Mutating a nanobody against the Laceyella sterol carrier protein

The target is the sterol carrier protein from Laceyella: MELIRIFTSMAEKINQDPTGISHLNDVYQLEVTSGIYQVRFADGQAEWAEGNKWEPTCSLQIKDEDLLKLVTGKLGATTAVMMGKLKVKGSIEAALRLQKVLKHYAS

The starting binder is a nanobody of 120 residues: DVQLVESGGGLVQAGGSLRLSCAASGFTLSRYWMYWGRQAPGKGREWVSGITSIEGIPAYASSVKGRFTISRDNAKNTLYLQMNNLKPEDTALYYCAKIEFTPDFQRRYWGQGTQVTVSS

In silico complex, binder last:
């Protein structure tokens, strides 16, 4: 699955230089077309899991193709929410922190 | 009661301009994320432009960037869309929308819309 490769690659990239997440303690639950995944930023490390391994700080609903655009910078998170492509449950502030992480590591 | 009333639509020649207004009642407009959407005949809804609640940061669809400007007047509780250099493909029913963040997912409220028709 392409999403799993992306999660793995992004976690490796972040863990090589975790300055963009070093202050975070967040669990993002990603409810996508292909399943449910979680991404955890804690203790200066990024991890991902399939399912519901951790208690989420924030749950995000987004289609697989839109998540790909979001991660590659082709779709802004604020715009995605306004368009209805990204639905947020829980802290909008946590979702905005995720956008900052993605922006930090996109270049 | 939340109410959104759009106005300012009409028939305009290509290259022309229109300013749409969305009068909000039942809530303070500047406390919510707001946007303009449009729907052309036989097509789905398309997000056009939005503005965030606190800082009022605008965003635009690529198809309208540089031609349309979103703004708000908090004293009048009104959202605006200035549309310049209009093209026939901008022909649509334009509506404004409010996004309410809740502990669950977002709620959206829409107006009835105002028709914009751009002739070639």
């Amino acid at each position: 699955m392409e999403l799993i490769r992306i999660f793995t690659s992004m976690a490796e990239k972040i863990n090589q230089d975790p300055t963009g997440i070093s202050h975070l303690n967040d669990v993002y639950q990603l409810e996508v077309t292909s399943g449910i995944y979680q991404v955890r930023f804690a203790d200066g490390q990024a991890e991902w899991a399939e399912g519901n391994k951790w208690e989420p700080t924030c749950s995000l609903q987004i289609k697989d193709e839109d998540l790909l655009k979001l991660v590659t910078g082709k779709l802004g998170a604020t715009t995605a929410v306004m368009m209805g492509k990204l639905k947020v449950k829980g802290s909008i502030e946590a979702a905005l922190r995720l956008q900052k992480v993605l922006k930090h590591y996109a270049s | 009661d939340v109410q959104l009333v759009e106005s300012g639509g009409g028939l305009v020649q290509a290259g022309g301009s229109l300013r749409l207004s969305c009068a909000a009642s039942g809530f303070t407009l500047s406390r919510y994320w707001m946007y303009w959407g449009r729907q052309a005949p036989g097509k789905g809804r398309e997000w056009v432009s939005g503005i965030t609640s606190i800082e009022g940061i605008p965003a635009y669809a690529s198809s309208v960037k540089g031609r349309f400007t979103i703004s708000r007047d908090n004293a009048k509780n009104t959202l605006y869309l200035q549309m310049n250099n209009l093209k026939p493909e901008d022909t649509a029913l334009y509506y404004c929308a409010k996004i309410e963040f809740t502990p669950d997912f977002q709620r959206r409220y829409w107006g009835q819309g105002t028709q914009v028709t751009v002739s070639s």

The site combines a largely hydrophobic helical surface with neighbouring strands. On the helices, target Thr78, Thr79, Val81, Met82, Met83 and Ile92 meet binder Trp33 in CDR1, Trp47 in the framework, and Ile99, Phe101 and Arg108 in CDR3. On the strands, target Gln61, Lys87, Val88 and Lys89 meet binder Phe105 and Gln106, also in CDR3. Numbering is sequential along each chain and follows no antibody scheme.

Every structure, gain and loss described here is computed rather than measured. Each trial mutates the binder and compares it with the reference, the best design so far.

Trial 1, Gln106Asp, gives a predicted gain. Glutamine rests against target Lys87 and Val88 and hydrogen bonds to the Val88 backbone. Aspartate gives up some packing but keeps that bond, and new bonds between main chains link binder Asp106 to target Val88 and binder Thr102 to target Gly90. The shorter side chain may let CDR3 settle along the strand. This design becomes the reference.

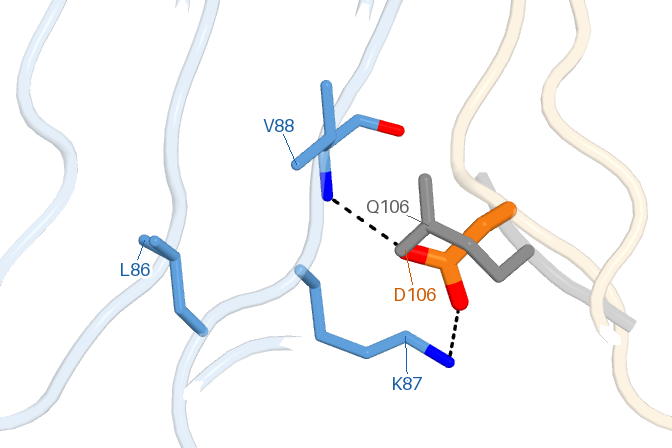
Gln106Asp, with the old side chain gray, the new one orange, and target Leu86, Lys87 and Val88 blue. Dashes in these pictures mark polar contacts in a single prediction; a bond that most other predictions lack is treated as absent in the text.

In trial 2, Thr102Gly in CDR3 scores far above the reference. The main-chain bond to target Gly90 survives, and binder Phe105 gains contact with target Leu60. Having no side chain, glycine probably lets the loop bend into a closer fit. The mutation is carried forward.

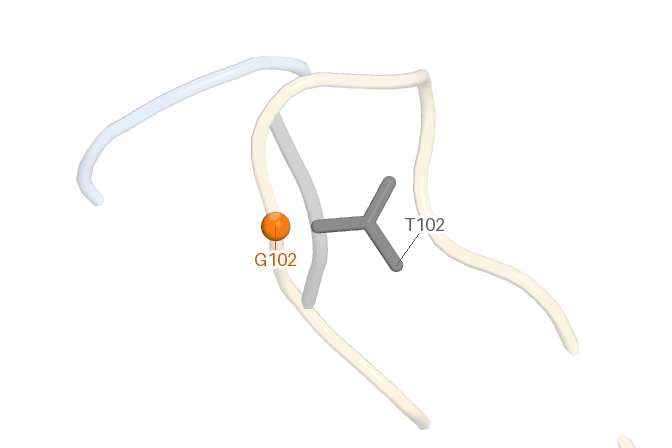
Thr102Gly, with no target residue near enough to draw.

Trial 3, Phe101Val, is expected to hurt. The ring touches target Val81, Val88 and Ile92, whereas valine trades Val81 for Ser91. Although binder Ile99 gains contact with target Met82, the smaller side chain seems to fill this hydrophobic patch less well.

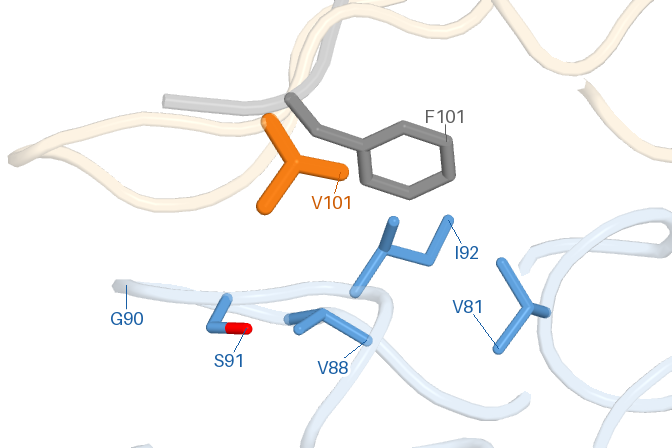
Phe101Val beside target Val81, Val88, Ser91 and Ile92.

With Gly102Gln, trial 4 brings a large predicted loss. Glutamine only grazes target Gly90, and the main-chain bond disappears. This suggests that the loop has trouble holding its shape with a long side chain here.

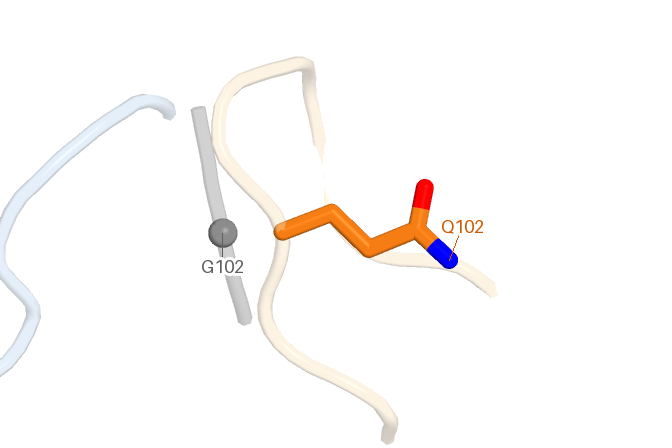
Gly102Gln, with no target residue within drawing range.

Phe101Lys, in trial 5, makes the nanobody far less likely to bind, by the model. The variant cannot be placed reliably, so its contacts are unknown. A plausible cause is the cost of burying a charge among target Val81, Val88 and Ile92.

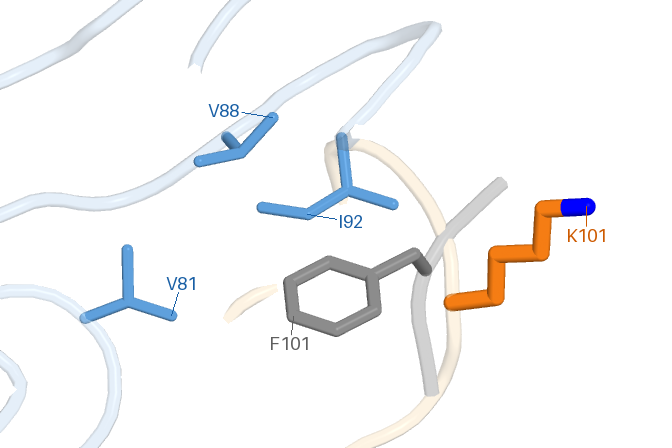
Phe101Lys laid onto the reference pose, near target Val81, Val88 and Ile92.

Trial 6, Arg108Val, scores far below the reference. Arginine hydrogen bonds to the backbone of target Val81 and Met82, near the end of a helix, where carbonyl groups are often free. A valine side chain cannot supply such bonds, which may be why no dependable binding arrangement emerges.

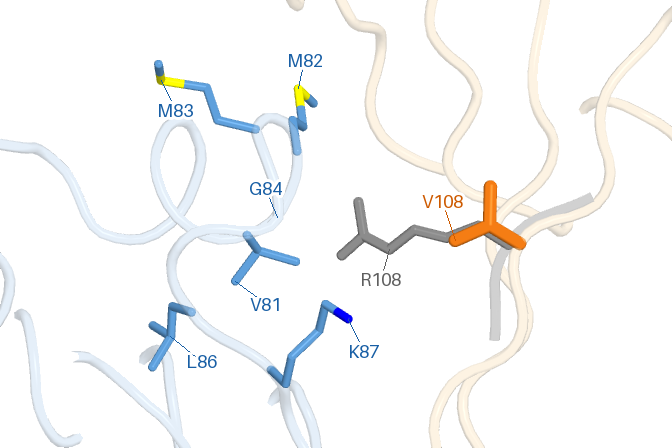
Arg108Val laid onto the reference pose, near target Val81, Met82 and Lys87.

In trial 7, Phe105Trp is expected to help. Both rings lie across target Glu31, Ser59, Leu60, Gln61, Lys87, Val88 and Lys89, but the larger indole probably covers this broad surface more fully. Binder Arg108 also no longer sits close to the positive charge of target Lys87. Trp105 joins Asp106 and Gly102 in the reference.

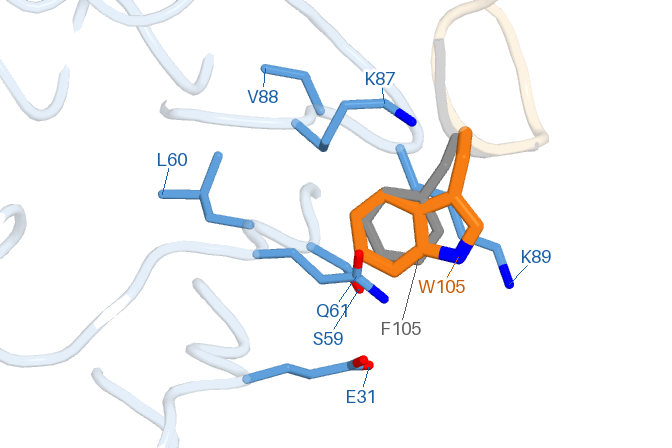
Phe105Trp against target Glu31, Ser59 to Gln61, and Lys87 to Lys89.

Trial 8, Phe101Tyr, produces a large predicted loss. Tyrosine touches the same target residues, Val81, Val88 and Ile92, so the contacts do not explain the result. Its hydroxyl may be buried without a hydrogen-bond partner.

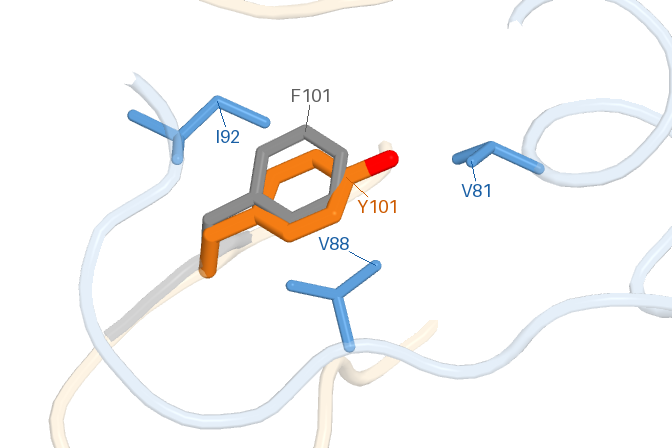
Phe101Tyr among target Val81, Val88 and Ile92.

Arg108Phe scores below the reference in trial 9. The backbone bonds to target Val81 and Met82 vanish, and the ring only brushes Val81. Hydrophobic bulk appears to be a poor substitute for arginine's hydrogen-bond donors.

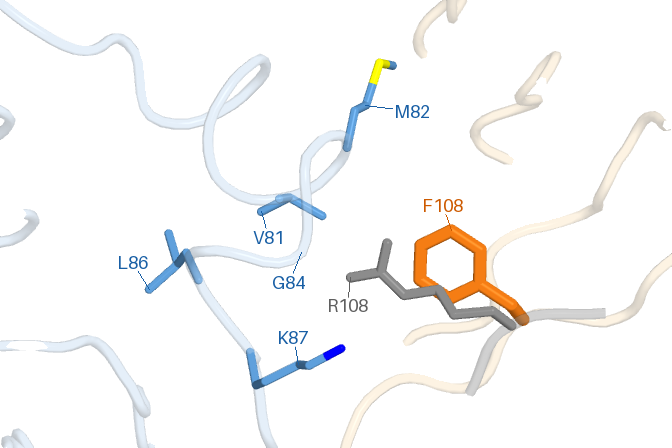
Arg108Phe beside target Val81, Met82 and Lys87.

Trial 10, Trp33Val, leaves the design less likely to bind, by the model. Tryptophan spans target Thr78, Val81, Met82, Ile92 and Leu96, while valine reaches only Met82. Binder Ile99 picks up target Val81, apparently too little to replace the lost coverage, and binder Arg108 again approaches the like charge of target Lys87.

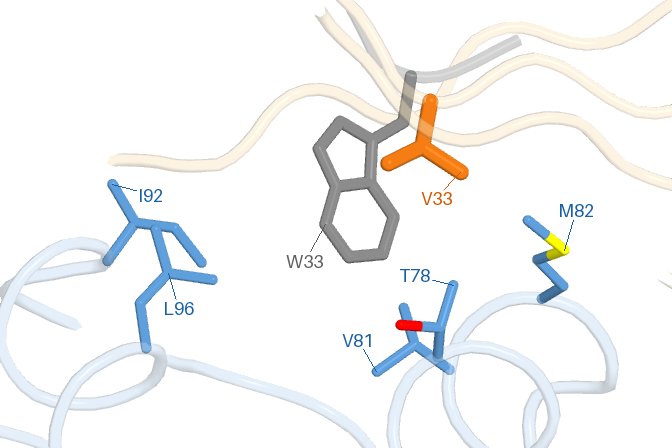
Trp33Val facing target Thr78, Val81, Met82, Ile92 and Leu96.

In trial 11, Ile99Val is expected to hurt considerably. Isoleucine makes only light contact with target Val81 and Met82, and valine makes none that persists. So small a change hardly explains the outcome, though isoleucine may also support CDR3 from within.

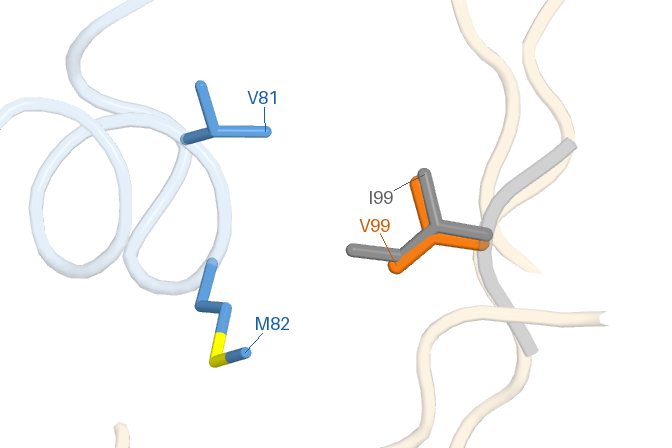
Ile99Val near target Val81 and Met82.

Asp106Glu gives a predicted loss in trial 12. Both acids lean on target Lys87 and make the same hydrogen bonds with target Val88, leaving no explanation in the contacts. The longer side chain may have to adopt a less comfortable conformation.

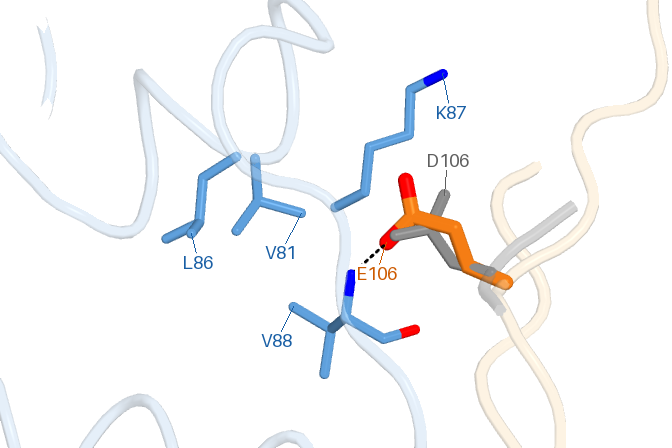
Asp106Glu with target Val81, Leu86, Lys87 and Val88.

Trial 13, Asp106Val, scores far below the reference. Valine retains the contact with target Lys87 and the main-chain pairing with Val88, but loses the side-chain bond to the Val88 backbone. Since glutamate keeps that bond and costs less, the bond probably matters.

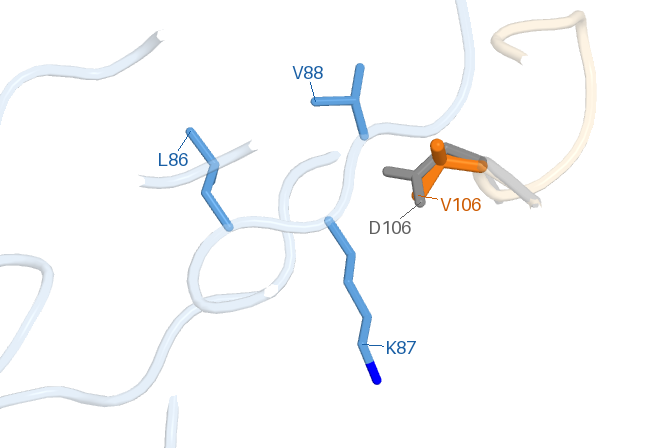
Asp106Val with target Leu86, Lys87 and Val88.

In trial 14, Gly102Trp makes binding far less likely, by the model. Glycine pairs with the backbone of target Gly90, whereas the variant has no trustworthy placement. Threonine, glutamine and tryptophan all trail glycine, suggesting that this position needs flexibility or very little bulk.

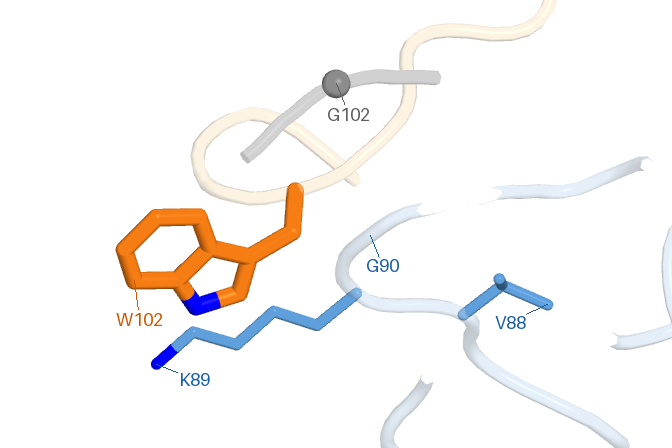
Gly102Trp laid onto the reference pose, near target Val88, Lys89 and Gly90.

Trial 15, Gly50Ile in CDR2, yields a large predicted loss. Glycine scarcely reaches target Met82, while isoleucine presses against it, as binder Tyr35 and Ile99 now do. However, binder Trp33 loses its contact with that methionine and binder Arg108 its hydrogen bond to it. The added bulk seems to displace more valuable interactions.

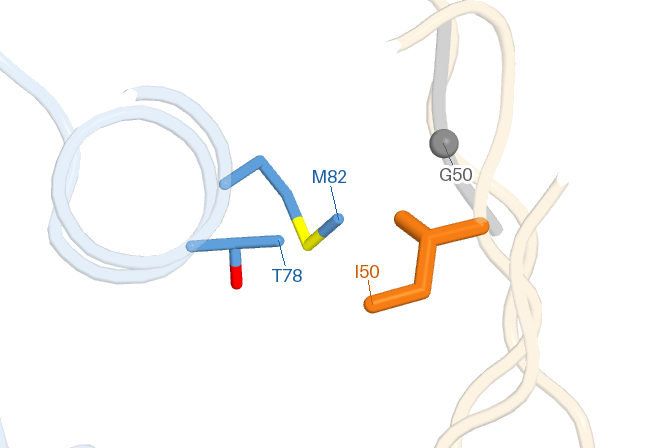
Gly50Ile next to target Thr78 and Met82.

Thr52Leu, also in CDR2, scores far below the reference in trial 16. Threonine skims target Thr78 and Met82, whereas leucine sits against Met82, joined by binder Ile99. These added contacts do not account for the loss, although leucine might crowd its neighbours.

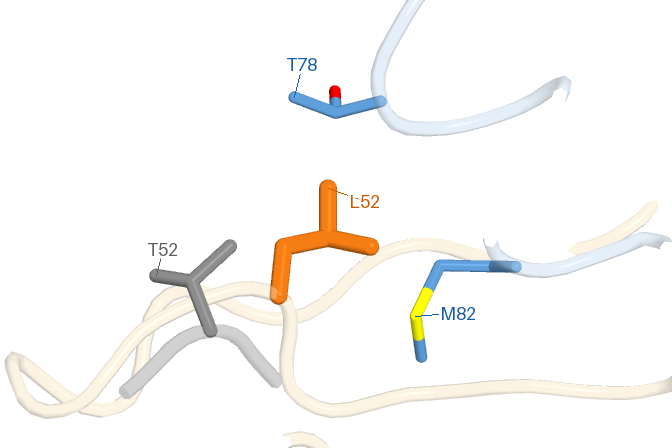
Thr52Leu next to target Thr78 and Met82.

Trial 17, Pro103Asp in CDR3, is expected to hurt greatly. Either residue only grazes target Lys89 and Gly90, so direct contacts say little. Proline's rigid ring may set the shape of the loop, and without it binder Arg108 lies close to the positive target Lys87.

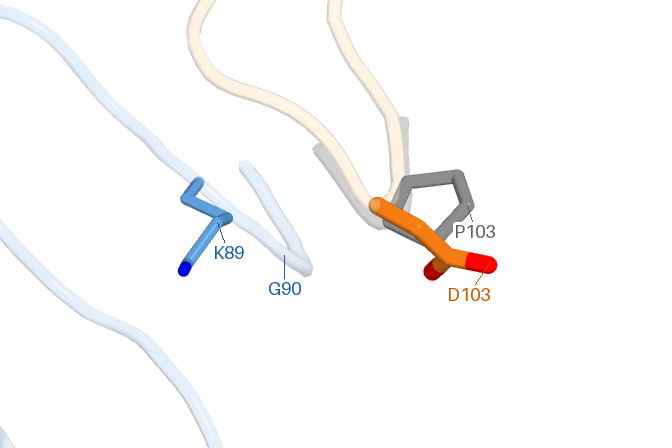
Pro103Asp near target Lys89 and Gly90.

With Gly50Phe, trial 18 shows a large predicted loss. The ring packs against target Thr78 and Met82, where glycine contributes little, but binder Trp33 loses target Val81 and binder Trp47 loses target Thr79. As with isoleucine, filling this space appears to disturb the surrounding contacts.

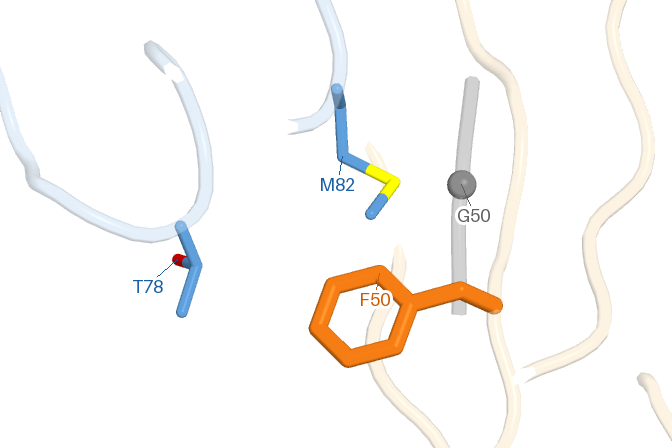
Gly50Phe facing target Thr78 and Met82.

In trial 19, Arg108Glu scores below the reference. Glutamate lightly touches target Val81 and Lys87, and binder Asp106 gains a salt bridge to that lysine. The backbone bonds to target Val81 and Met82 are gone, however, and the better charge match seems not to repay them.

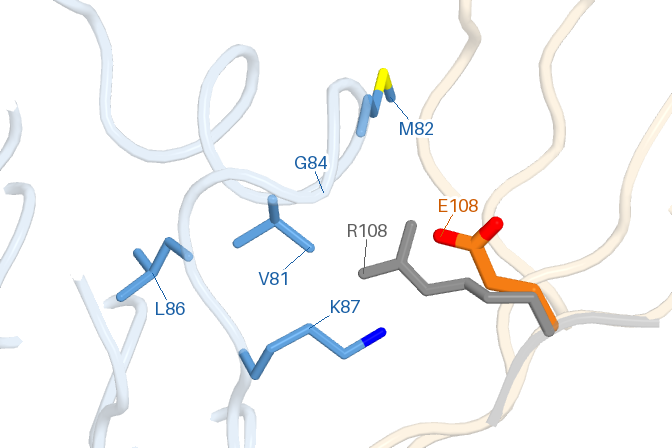
Arg108Glu beside target Val81, Met82 and Lys87.

The best design overall comes from trial 7 and carries Thr102Gly, Phe105Trp and Gln106Asp. It scores far above the start, and its interface is predicted with confidence.

Its sequence is: DVQLVESGGGLVQAGGSLRLSCAASGFTLSRYWMYWGRQAPGKGREWVSGITSIEGIPAYASSVKGRFTISRDNAKNTLYLQMNNLKPEDTALYYCAKIEFGPDWDRRYWGQGTQVTVSS

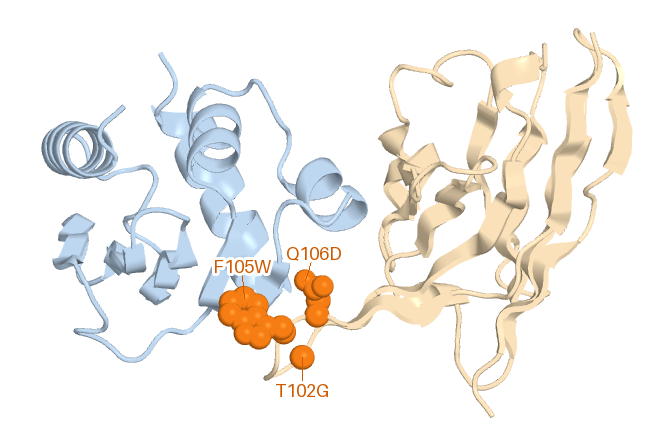
The final complex, with the target pale blue, the binder pale orange and the side chains that differ from the start as orange spheres.

On this target's helices, the predictions favor large hydrophobic side chains. Binder Trp33 and Phe101 cover the patch around target Val81 and Ile92, while binder Trp47, never mutated here, covers target Thr79, Met82 and Met83. Binder position 108 is best served by a long hydrogen-bond donor, arginine, that reaches the backbone of target Val81 and Met82.

Along the strands and the adjoining loop, the predictions favor a broad aromatic ring at binder position 105, a short polar aspartate at 106 bonding to target Val88, and glycine at 102 pairing with target Gly90. They argue against polarity at binder position 101, smaller side chains at 33, 99 and 101, and added bulk at 50, 52 and 102. They also favor keeping binder Ile99 and Pro103, which touch the target only lightly but may hold the rest of CDR3 in place.